# Side-chain swaps in a minibinder against a YokE-like PH domain-containing protein

The target was a YokE-like PH domain-containing protein.

Target sequence: MRTLKQIKEMLAKGGATHFWGTKREVKELPKIITDNEVVTYATSGYYESHTWLIVSTSKRIIFLDKGMFFGLKQIEIPLNKINSIVYKKGFFLGEIEIWDGATMMKVTKILNKTLVPFVNAVNKAKEKFERAQQTSVADELIKFKGLLDQGVITRKEFERKKRELLDEDQ

Starting binder: MSEKSRQELRREIRGLARIFPAEIALEMFLDMLEAATEPEMKAMVRRQIRITRALIKRQRAAQ

This is the structural model for those sequences.
């Protein structure tokens, strides 16, 4: 489990220092971020009439809102479901749009200086995630080819597993 | 600083003050002050911070 100190160190390493209206949400991150997950950046934004902490990690984008009357609200977008993320600068406050292909989340009132670092952090995390996924599929195929060559599995079994791994990669 | 830029900054400041509780708006204005690069921008944001602090003080006194 990550500690608050570890979370703050990850944020500082990524250059994330602006959390207007969401400093209490930062304190909730230790309960949410897993041991193998790295926080890469965070910023604050306005979405559906609420202030949200918006966190980029090695696995996902997390939206956190600690409301006045209810506990913590959380929205999560896995990196593999993000089709694109774009930004539009305003004078001090800009916007991001997160697309899953058919639908879009538009987050406004984001401090301009955090837009590019946030989008870059998400895109970099997506690229790293995709490379790791491709390597994992390739490693599994090599392992199963080895089992086929050793006679541990049949060609029919190998072809079925190969098809499963390649379809999963889609 | 151009008049167009001044009008855009005023619009953003007013929008934040209208939408958010004074305490939250203050946090946003402090971040904007840190991000501002020109003396005139800093002056405009500092003025709004003073207004917002006074509003918070008045609200606390009314409780």
């Amino acid at each position: 489990m990550r500690t608050l100190k570890q979370i703050k160190e990850m944020l500082a390493k990524g250059g994330a220092t602006h959390f207007w209206g969401t400093k209490r949400e930062v304190k909730e991150l230790p309960k949410i971020i897993t041991d193998n997950e790295v926080v890469t950046y965070a910023t604050s934004g306005y979405y559906e009439s609420h202030t949200w902490l918006i966190v980029s990690t090695s696995k996902r984008i997390i939206f956190l809102d600690k409301g006045m009357f209810f506990g913590l609200k959380q929205i999560e977008i896995p990196l593999n479901k993000i089709n694109s993320i774009v930004y539009k600068k305003g004078f001090f406050l800009g916007e991001i749009e997160i697309w899953d292909g058919a639908t879009m989340m538009k987050v406004t009132k984001i401090l301009n200086k955090t837009l590019v670092p946030f989008v870059n952090a998400v895109n970099k995390a997506k690229e790293k995630f995709e490379r790791a996924q491709q390597t994992s599929v390739a490693d599994e195929l090599i392992k199963f080819k080895g089992l086929l060559d050793q006679g541990v599995i049949t060609r029919k079994e190998f072809e079925r597993k190969k098809r499963e791994l390649l379809d999963e990669d889609q | 600083m151009s008049e167009k830029s001044r009008q855009e900054l005023r619009r953003e400041i007013r929008g934040l003050a209208r939408i958010f509780p004074a305490e939250i708006a203050l946090e946003m204005f402090l971040d904007m002050l840190e991000a501002a690069t020109e003396p005139e921008m800093k002056a405009m944001v500092r003025r709004q911070i003073r207004i917002t602090r006074a509003l918070i003080k008045r609200q606390r006194a009314a409780q």

All structures and binding effects described here were computed, and none was measured.

## Around the target's Y46, K109 and F91–L93 loop

Mutant I19D showed a predicted gain in affinity over the starting binder. In the binder's first helix, I19 had rested against target Y46. Aspartate kept that contact and added a salt bridge to target K109. The bridge presumably outweighed the costs: binder R18 now sat near the like charge of K109, binder E27 lost a hydrogen bond to the backbone of target G21, and binder D31 lost touch with target H18. I19D was carried forward.

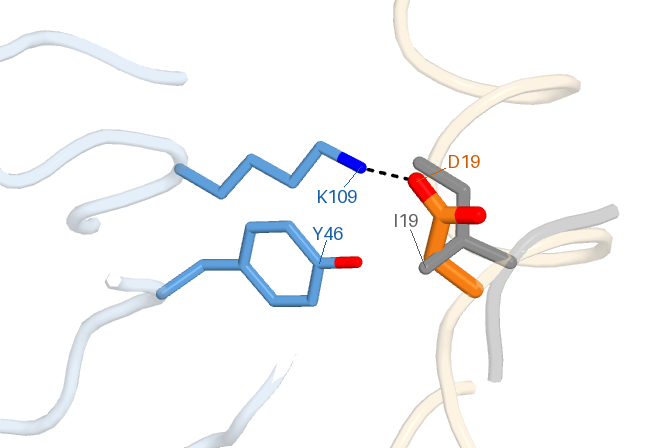
I19D beside target Y46 and K109, with the old side chain in gray, the new one in orange and target residues in blue. Only one of the repeated predictions is pictured each time, with dashes for its possible hydrogen bonds; the discussion ignores those that don't recur across predictions.

L16R+M32Q was expected to bind far less avidly than the best design so far. Binder L16, in the first helix, had touched target L93, and M32, in the second, had touched target F92. The mutant could not be placed reliably on the target. Polar side chains may suit this greasy loop poorly, but neither swap could be blamed alone.

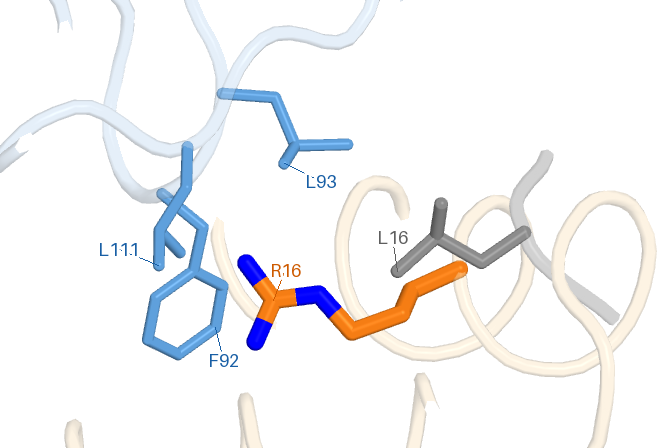
L16R with target F92, L93 and L111.

E12M+F20R severely impaired modelled binding. Binder E12, in the first helix, had lain against target F91, F92 and L93 and hydrogen-bonded to their backbone. F20, in the loop after that helix, had contacted target W20, Y46, T51 and K109. With both sites altered, no dependable bound structure emerged from which to read new contacts.

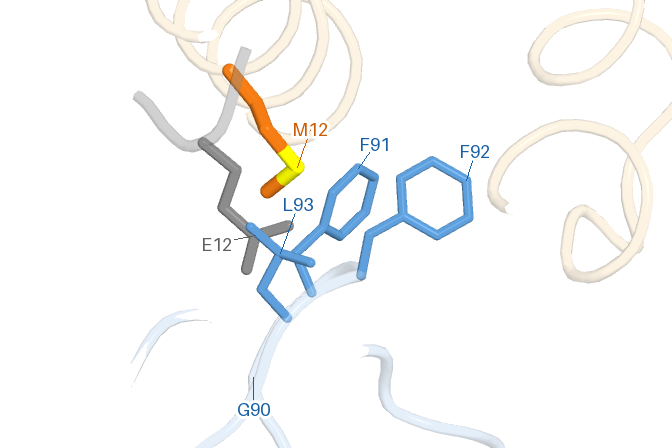
E12M with target G90, F91, F92 and L93.

D19L+E27D probably left the binder holding less tightly, going by the prediction. Binder L19 still touched target Y46 but could not pair with K109. In the second helix, D27 kept the glutamate's contact with target W20 and gained a salt bridge to target K23. The new bridge apparently did not make up for the lost one, although the two swaps were not separated.

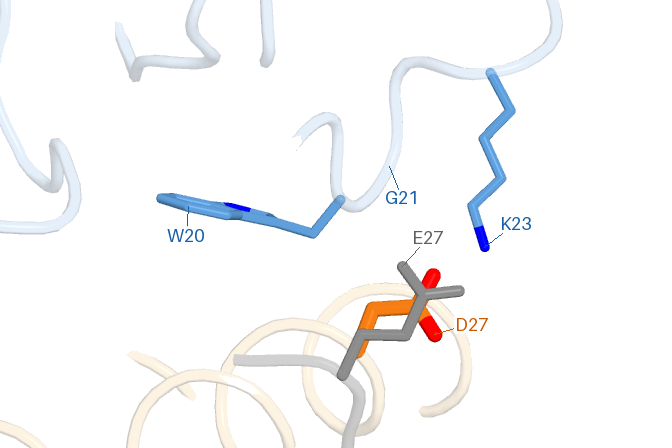
E27D with target W20, G21 and K23.

The F20N+M41L mutant was computed to associate less readily than the best design so far. Asparagine traded the ring's broad packing on target W20, Y46, T51 and K109 for a hydrogen bond to T51. In the binder's third helix, L41 touched target F91 as methionine had. Lost packing at position 20 seemed the likelier cause, and I19D remained the only swap kept.

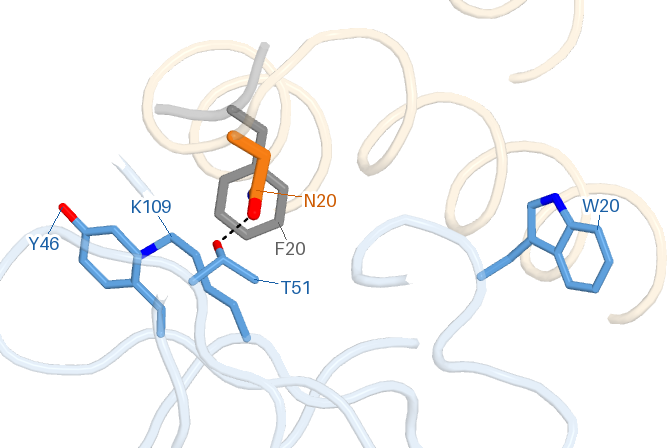
F20N with target W20, Y46, T51 and K109.

## The second helix and the target's W20

The thing to know about E12M+M28V was that it greatly weakened the predicted interaction. Methionine could not reproduce binder E12's hydrogen bonds to the target loop, and valine shortened a second-helix residue that had reached target W20. No trustworthy placement was found. E12M had now appeared in two large losses, though always with another swap.

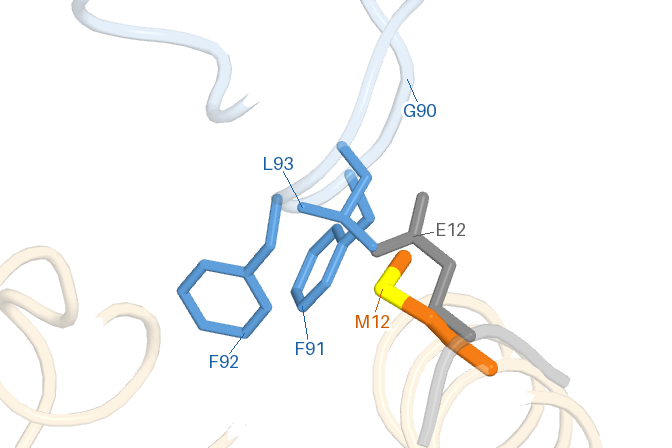
E12M beside target residues G90 through L93.

M28Y gave a computed gain in affinity. Where binder M28 had leaned on target W20, tyrosine lay against target L93 and hydrogen-bonded to the backbone of K109. Binder D31 also picked up a salt bridge to target K113. A large ring with a polar tip plausibly suited a spot offering both hydrophobic surface and exposed backbone. M28Y joined I19D in the best design so far.

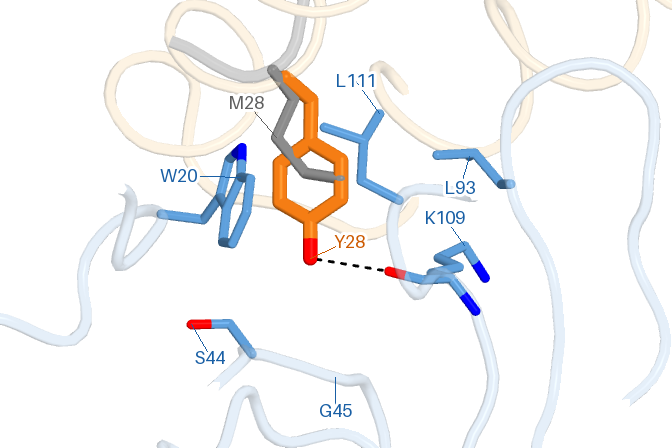
M28Y with target W20, S44, G45, L93, K109 and L111.

D31P was predicted to bind about as well as the best design so far. Proline at this second-helix position gave up the salt bridge to target K113, stayed against L111 and added contact with W20. The new packing may have offset the lost charge pair and proline's usual cost in a helix. The swap was not kept.

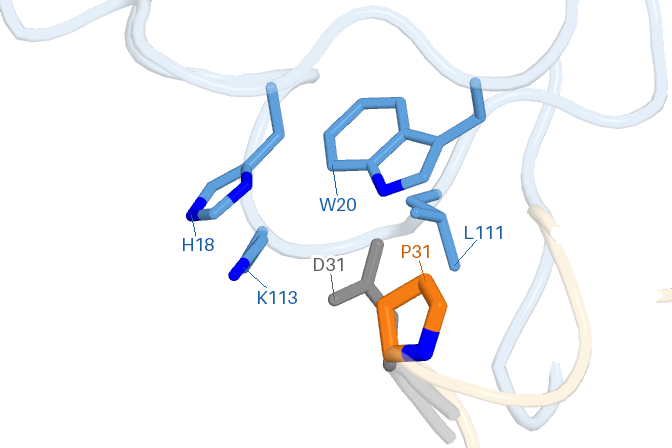
D31P with target H18, W20, L111 and K113.

D31E improved binding in the model. Glutamate retained both target L111 and the K113 salt bridge, while also touching and hydrogen-bonding to target W20. Its extra methylene seemingly let it reach W20 without giving up the charge pair, as proline had to. Binder Y28 lost its hydrogen bond to the target K109 backbone, but the mutant still became the best design so far.

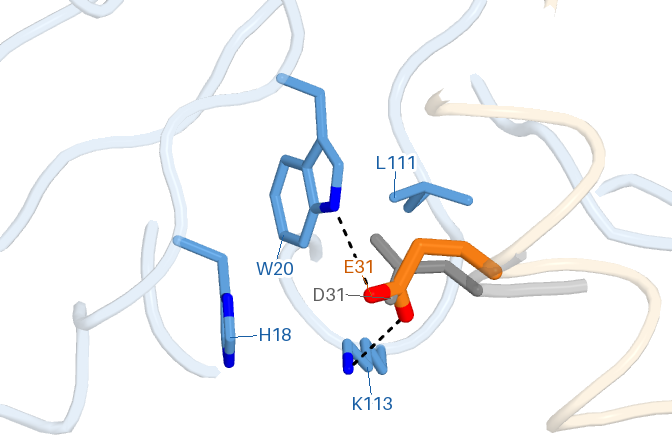
D31E with target H18, W20, L111 and K113.

## Along the target's F91–L93 loop

L9F probably loosened binding, according to the calculation. In the binder's first helix, phenylalanine met the same target residues as leucine, F91 and F92. Contacts even appeared elsewhere, including a hydrogen bond from binder E8 to the target F91 backbone, so the contacts did not explain the loss. Crowding among the aromatic rings was one possibility.

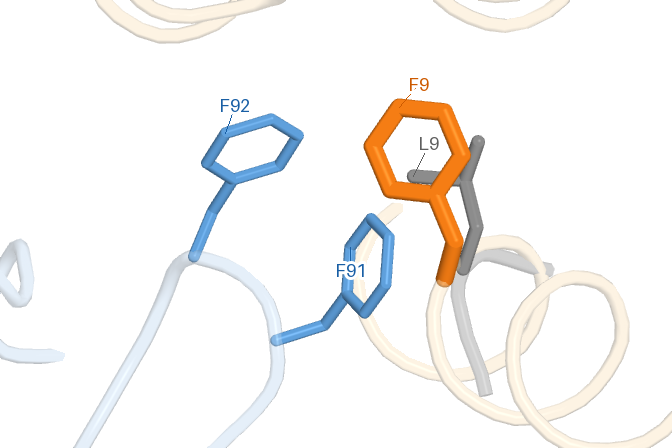
L9F with target F91 and F92.

The E8S mutant was expected to associate about as readily as the best design so far. Serine touched target F91 just as glutamate had, suggesting that this first-helix contact needed neither length nor charge. E8 stayed.

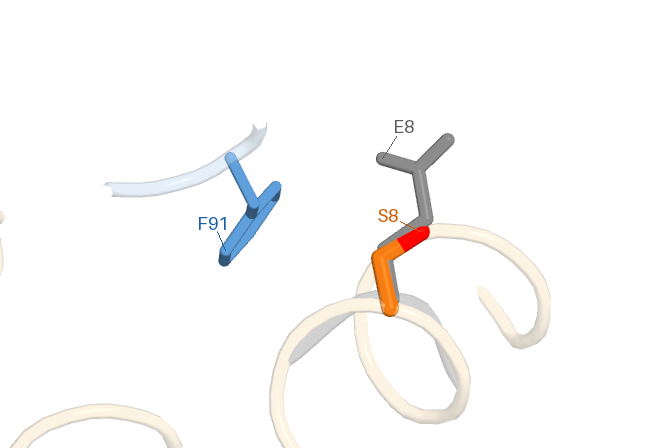
E8S with target F91.

E12D sharply weakened the computed interaction. Binder E12 had hydrogen-bonded to the backbone of target F91, F92 and L93 and nestled against each. Aspartate bonded only to the F92 backbone and packed only against L93. Since the charge was unchanged, the shorter reach was the likely problem, and contacts regained at binder F20 and Y28 did not compensate.

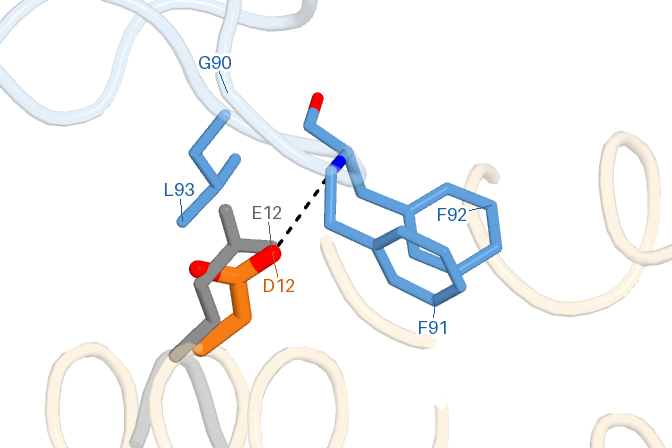
E12D with target G90, F91, F92 and L93.

Mutant M32H showed a large loss in predicted affinity. Histidine kept the methionine's contact with target F92 and added L93, so the contacts alone gave no reason for the drop. A rigid, polar ring may be costly to bury against those hydrophobic side chains. That would also fit the earlier mutant containing M32Q.

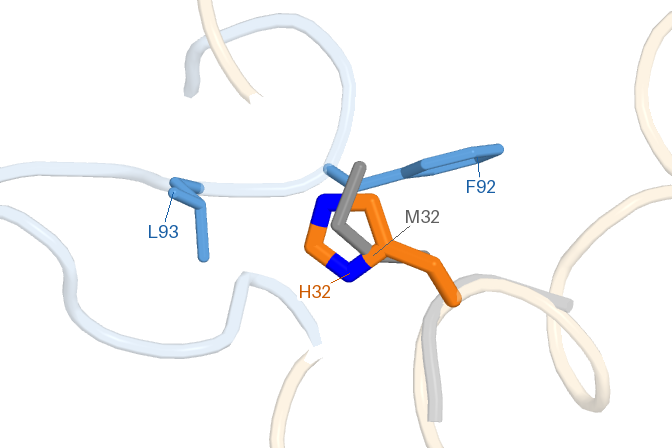
M32H with target F92 and L93.

E12M, this time alone, was modelled as binding far less avidly than the best design so far. Methionine still lay against target F91, F92 and L93, but the hydrogen bonds to their backbone were gone. This pointed to those bonds as the glutamate's main contribution, because hydrophobic contact did not replace them even on so greasy a loop.

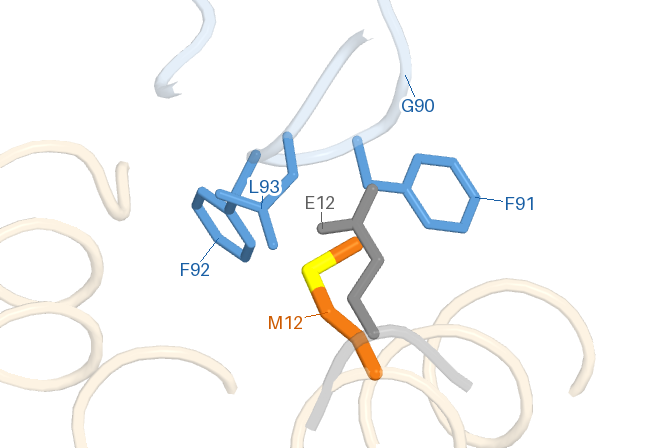
E12M shown with target G90, F91, F92 and L93.

E12Y heavily impaired predicted binding, and no reliable arrangement of the complex was found. Tyrosine is bulky and lacks the carboxylate with which binder E12 had gripped the target's F91–L93 backbone. Together with aspartate and methionine, it suggested that the position needed both the length and the chemistry of glutamate.

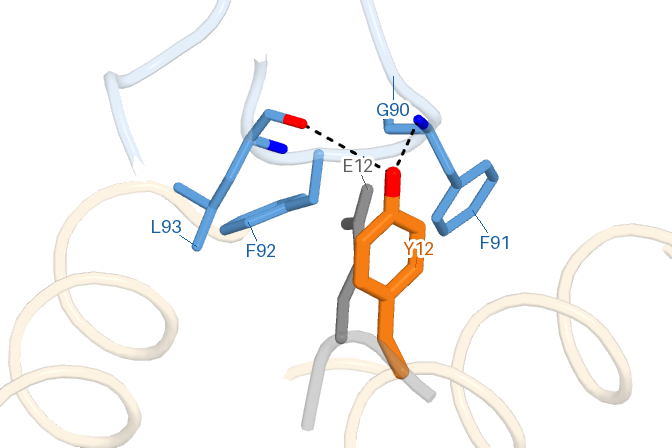
E12Y with target G90, F91, F92 and L93.

## Packing against the target's F91 and Y46

L9V+F20L probably left the binder holding more tightly, by the prediction. Binder V9 kept the leucine's contacts with target F91 and F92, while L20 kept target Y46 and let go of K109. Elsewhere, binder L16 reached target K109, and binder E8 and Y28 hydrogen-bonded to the backbone of target F91 and K109, respectively. Smaller hydrophobic side chains may have let their neighbours settle closer, though neither swap was tested alone. Both were carried forward.

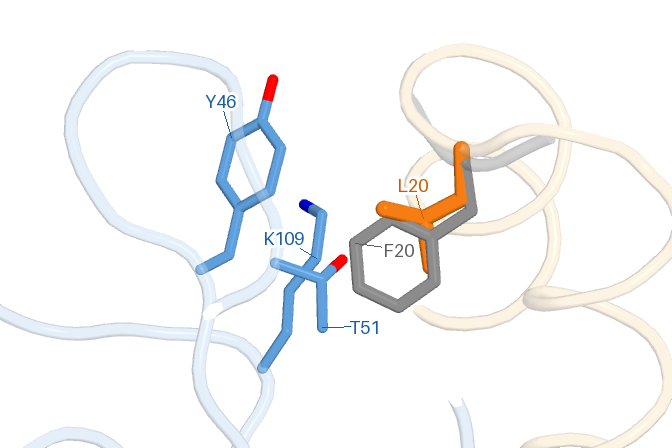
F20L with target Y46, T51 and K109.

The E8V+V9Y mutant was predicted to associate less readily than the best design so far. Binder V8 still touched target F91 but lost the glutamate's backbone hydrogen bond and its contact with G90. Y9 met target F91 and F92 as valine had. The result echoed L9F, another aromatic at position 9, but the lost hydrogen bond could also have contributed.

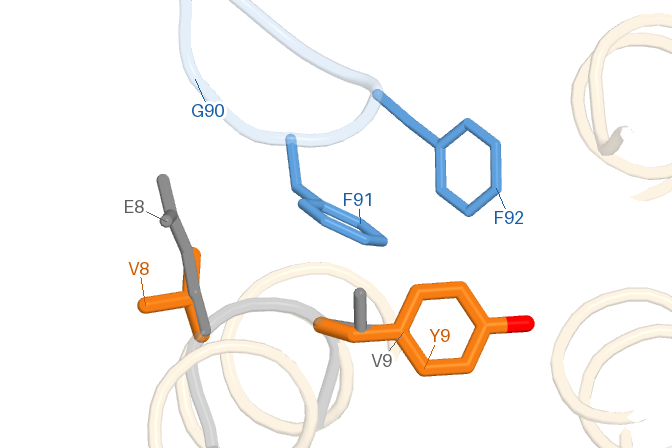
E8V+V9Y with target G90, F91 and F92.

The thing to know about V9I+E34K was that it left the modelled interaction essentially alone. Binder I9 kept valine's contacts with target F91 and F92, although binder M41 lost touch with F92. In the second helix, E34 had only grazed target K113, and lysine made no lasting contact. A conservative swap and a peripheral one appeared to be tolerated together, and neither was kept.

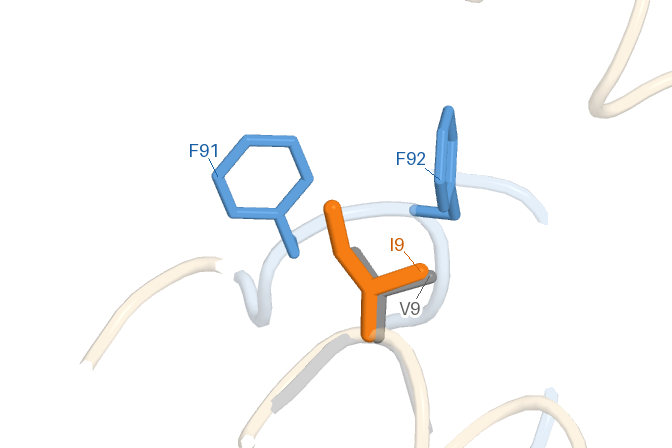
V9I with target F91 and F92.

S5A produced no real change in computed affinity. Near the start of the binder's first helix, alanine touched target F91 as serine had, so the hydroxyl seemed dispensable. S5 stayed.

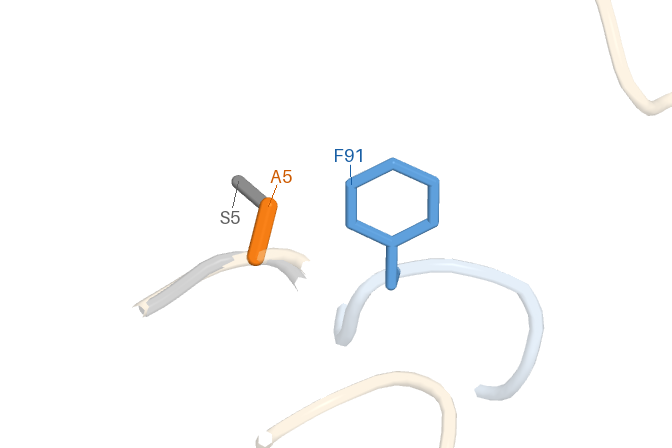
S5A with target F91.

## The whole interface

The best design overall was L9V+I19D+F20L+M28Y+D31E. It was predicted to bind far better than the starting binder, with a confidently modelled interface.

Its sequence: MSEKSRQEVRREIRGLARDLPAEIALEYFLEMLEAATEPEMKAMVRRQIRITRALIKRQRAAQ

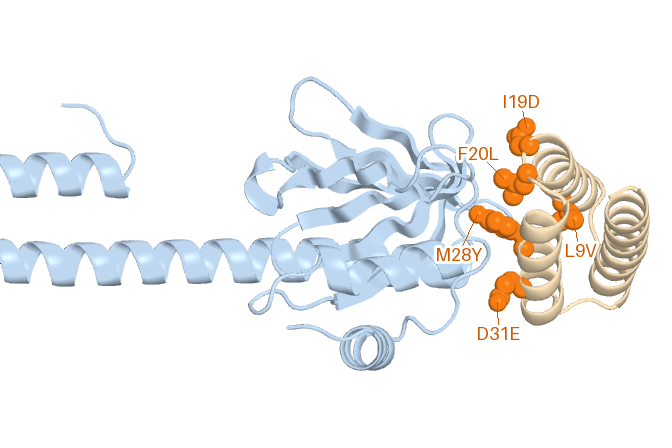
The final complex, with the target in pale blue, the binder in pale orange and side chains that differ from the start as orange spheres.

Above all, the predictions favored glutamate at binder position 12, hydrogen-bonded to the backbone of the target's F91–L93 loop. Around that loop they favored nonaromatic hydrophobic side chains on the binder: a compact one such as valine or isoleucine at 9, leucine at 16 and methionine at 32.

Near target Y46 and K109, the preferred binder had aspartate at 19 for the salt bridge and a hydrophobic residue at 20. In its second helix, tyrosine at 28 combined packing with hydrogen bonds to target W20 and the K109 backbone. Glutamate at 31 paired with target K113 and, in the final complex, hydrogen-bonded to target H18.

The predictions argued against shortening or replacing binder E12, putting an aromatic ring at 9, or making 32 polar. Polar residues at 16 and 20 also fared poorly, though only in double mutants. Binder positions 5, 8 and 34 looked more forgiving, tolerating alanine, serine and lysine, respectively.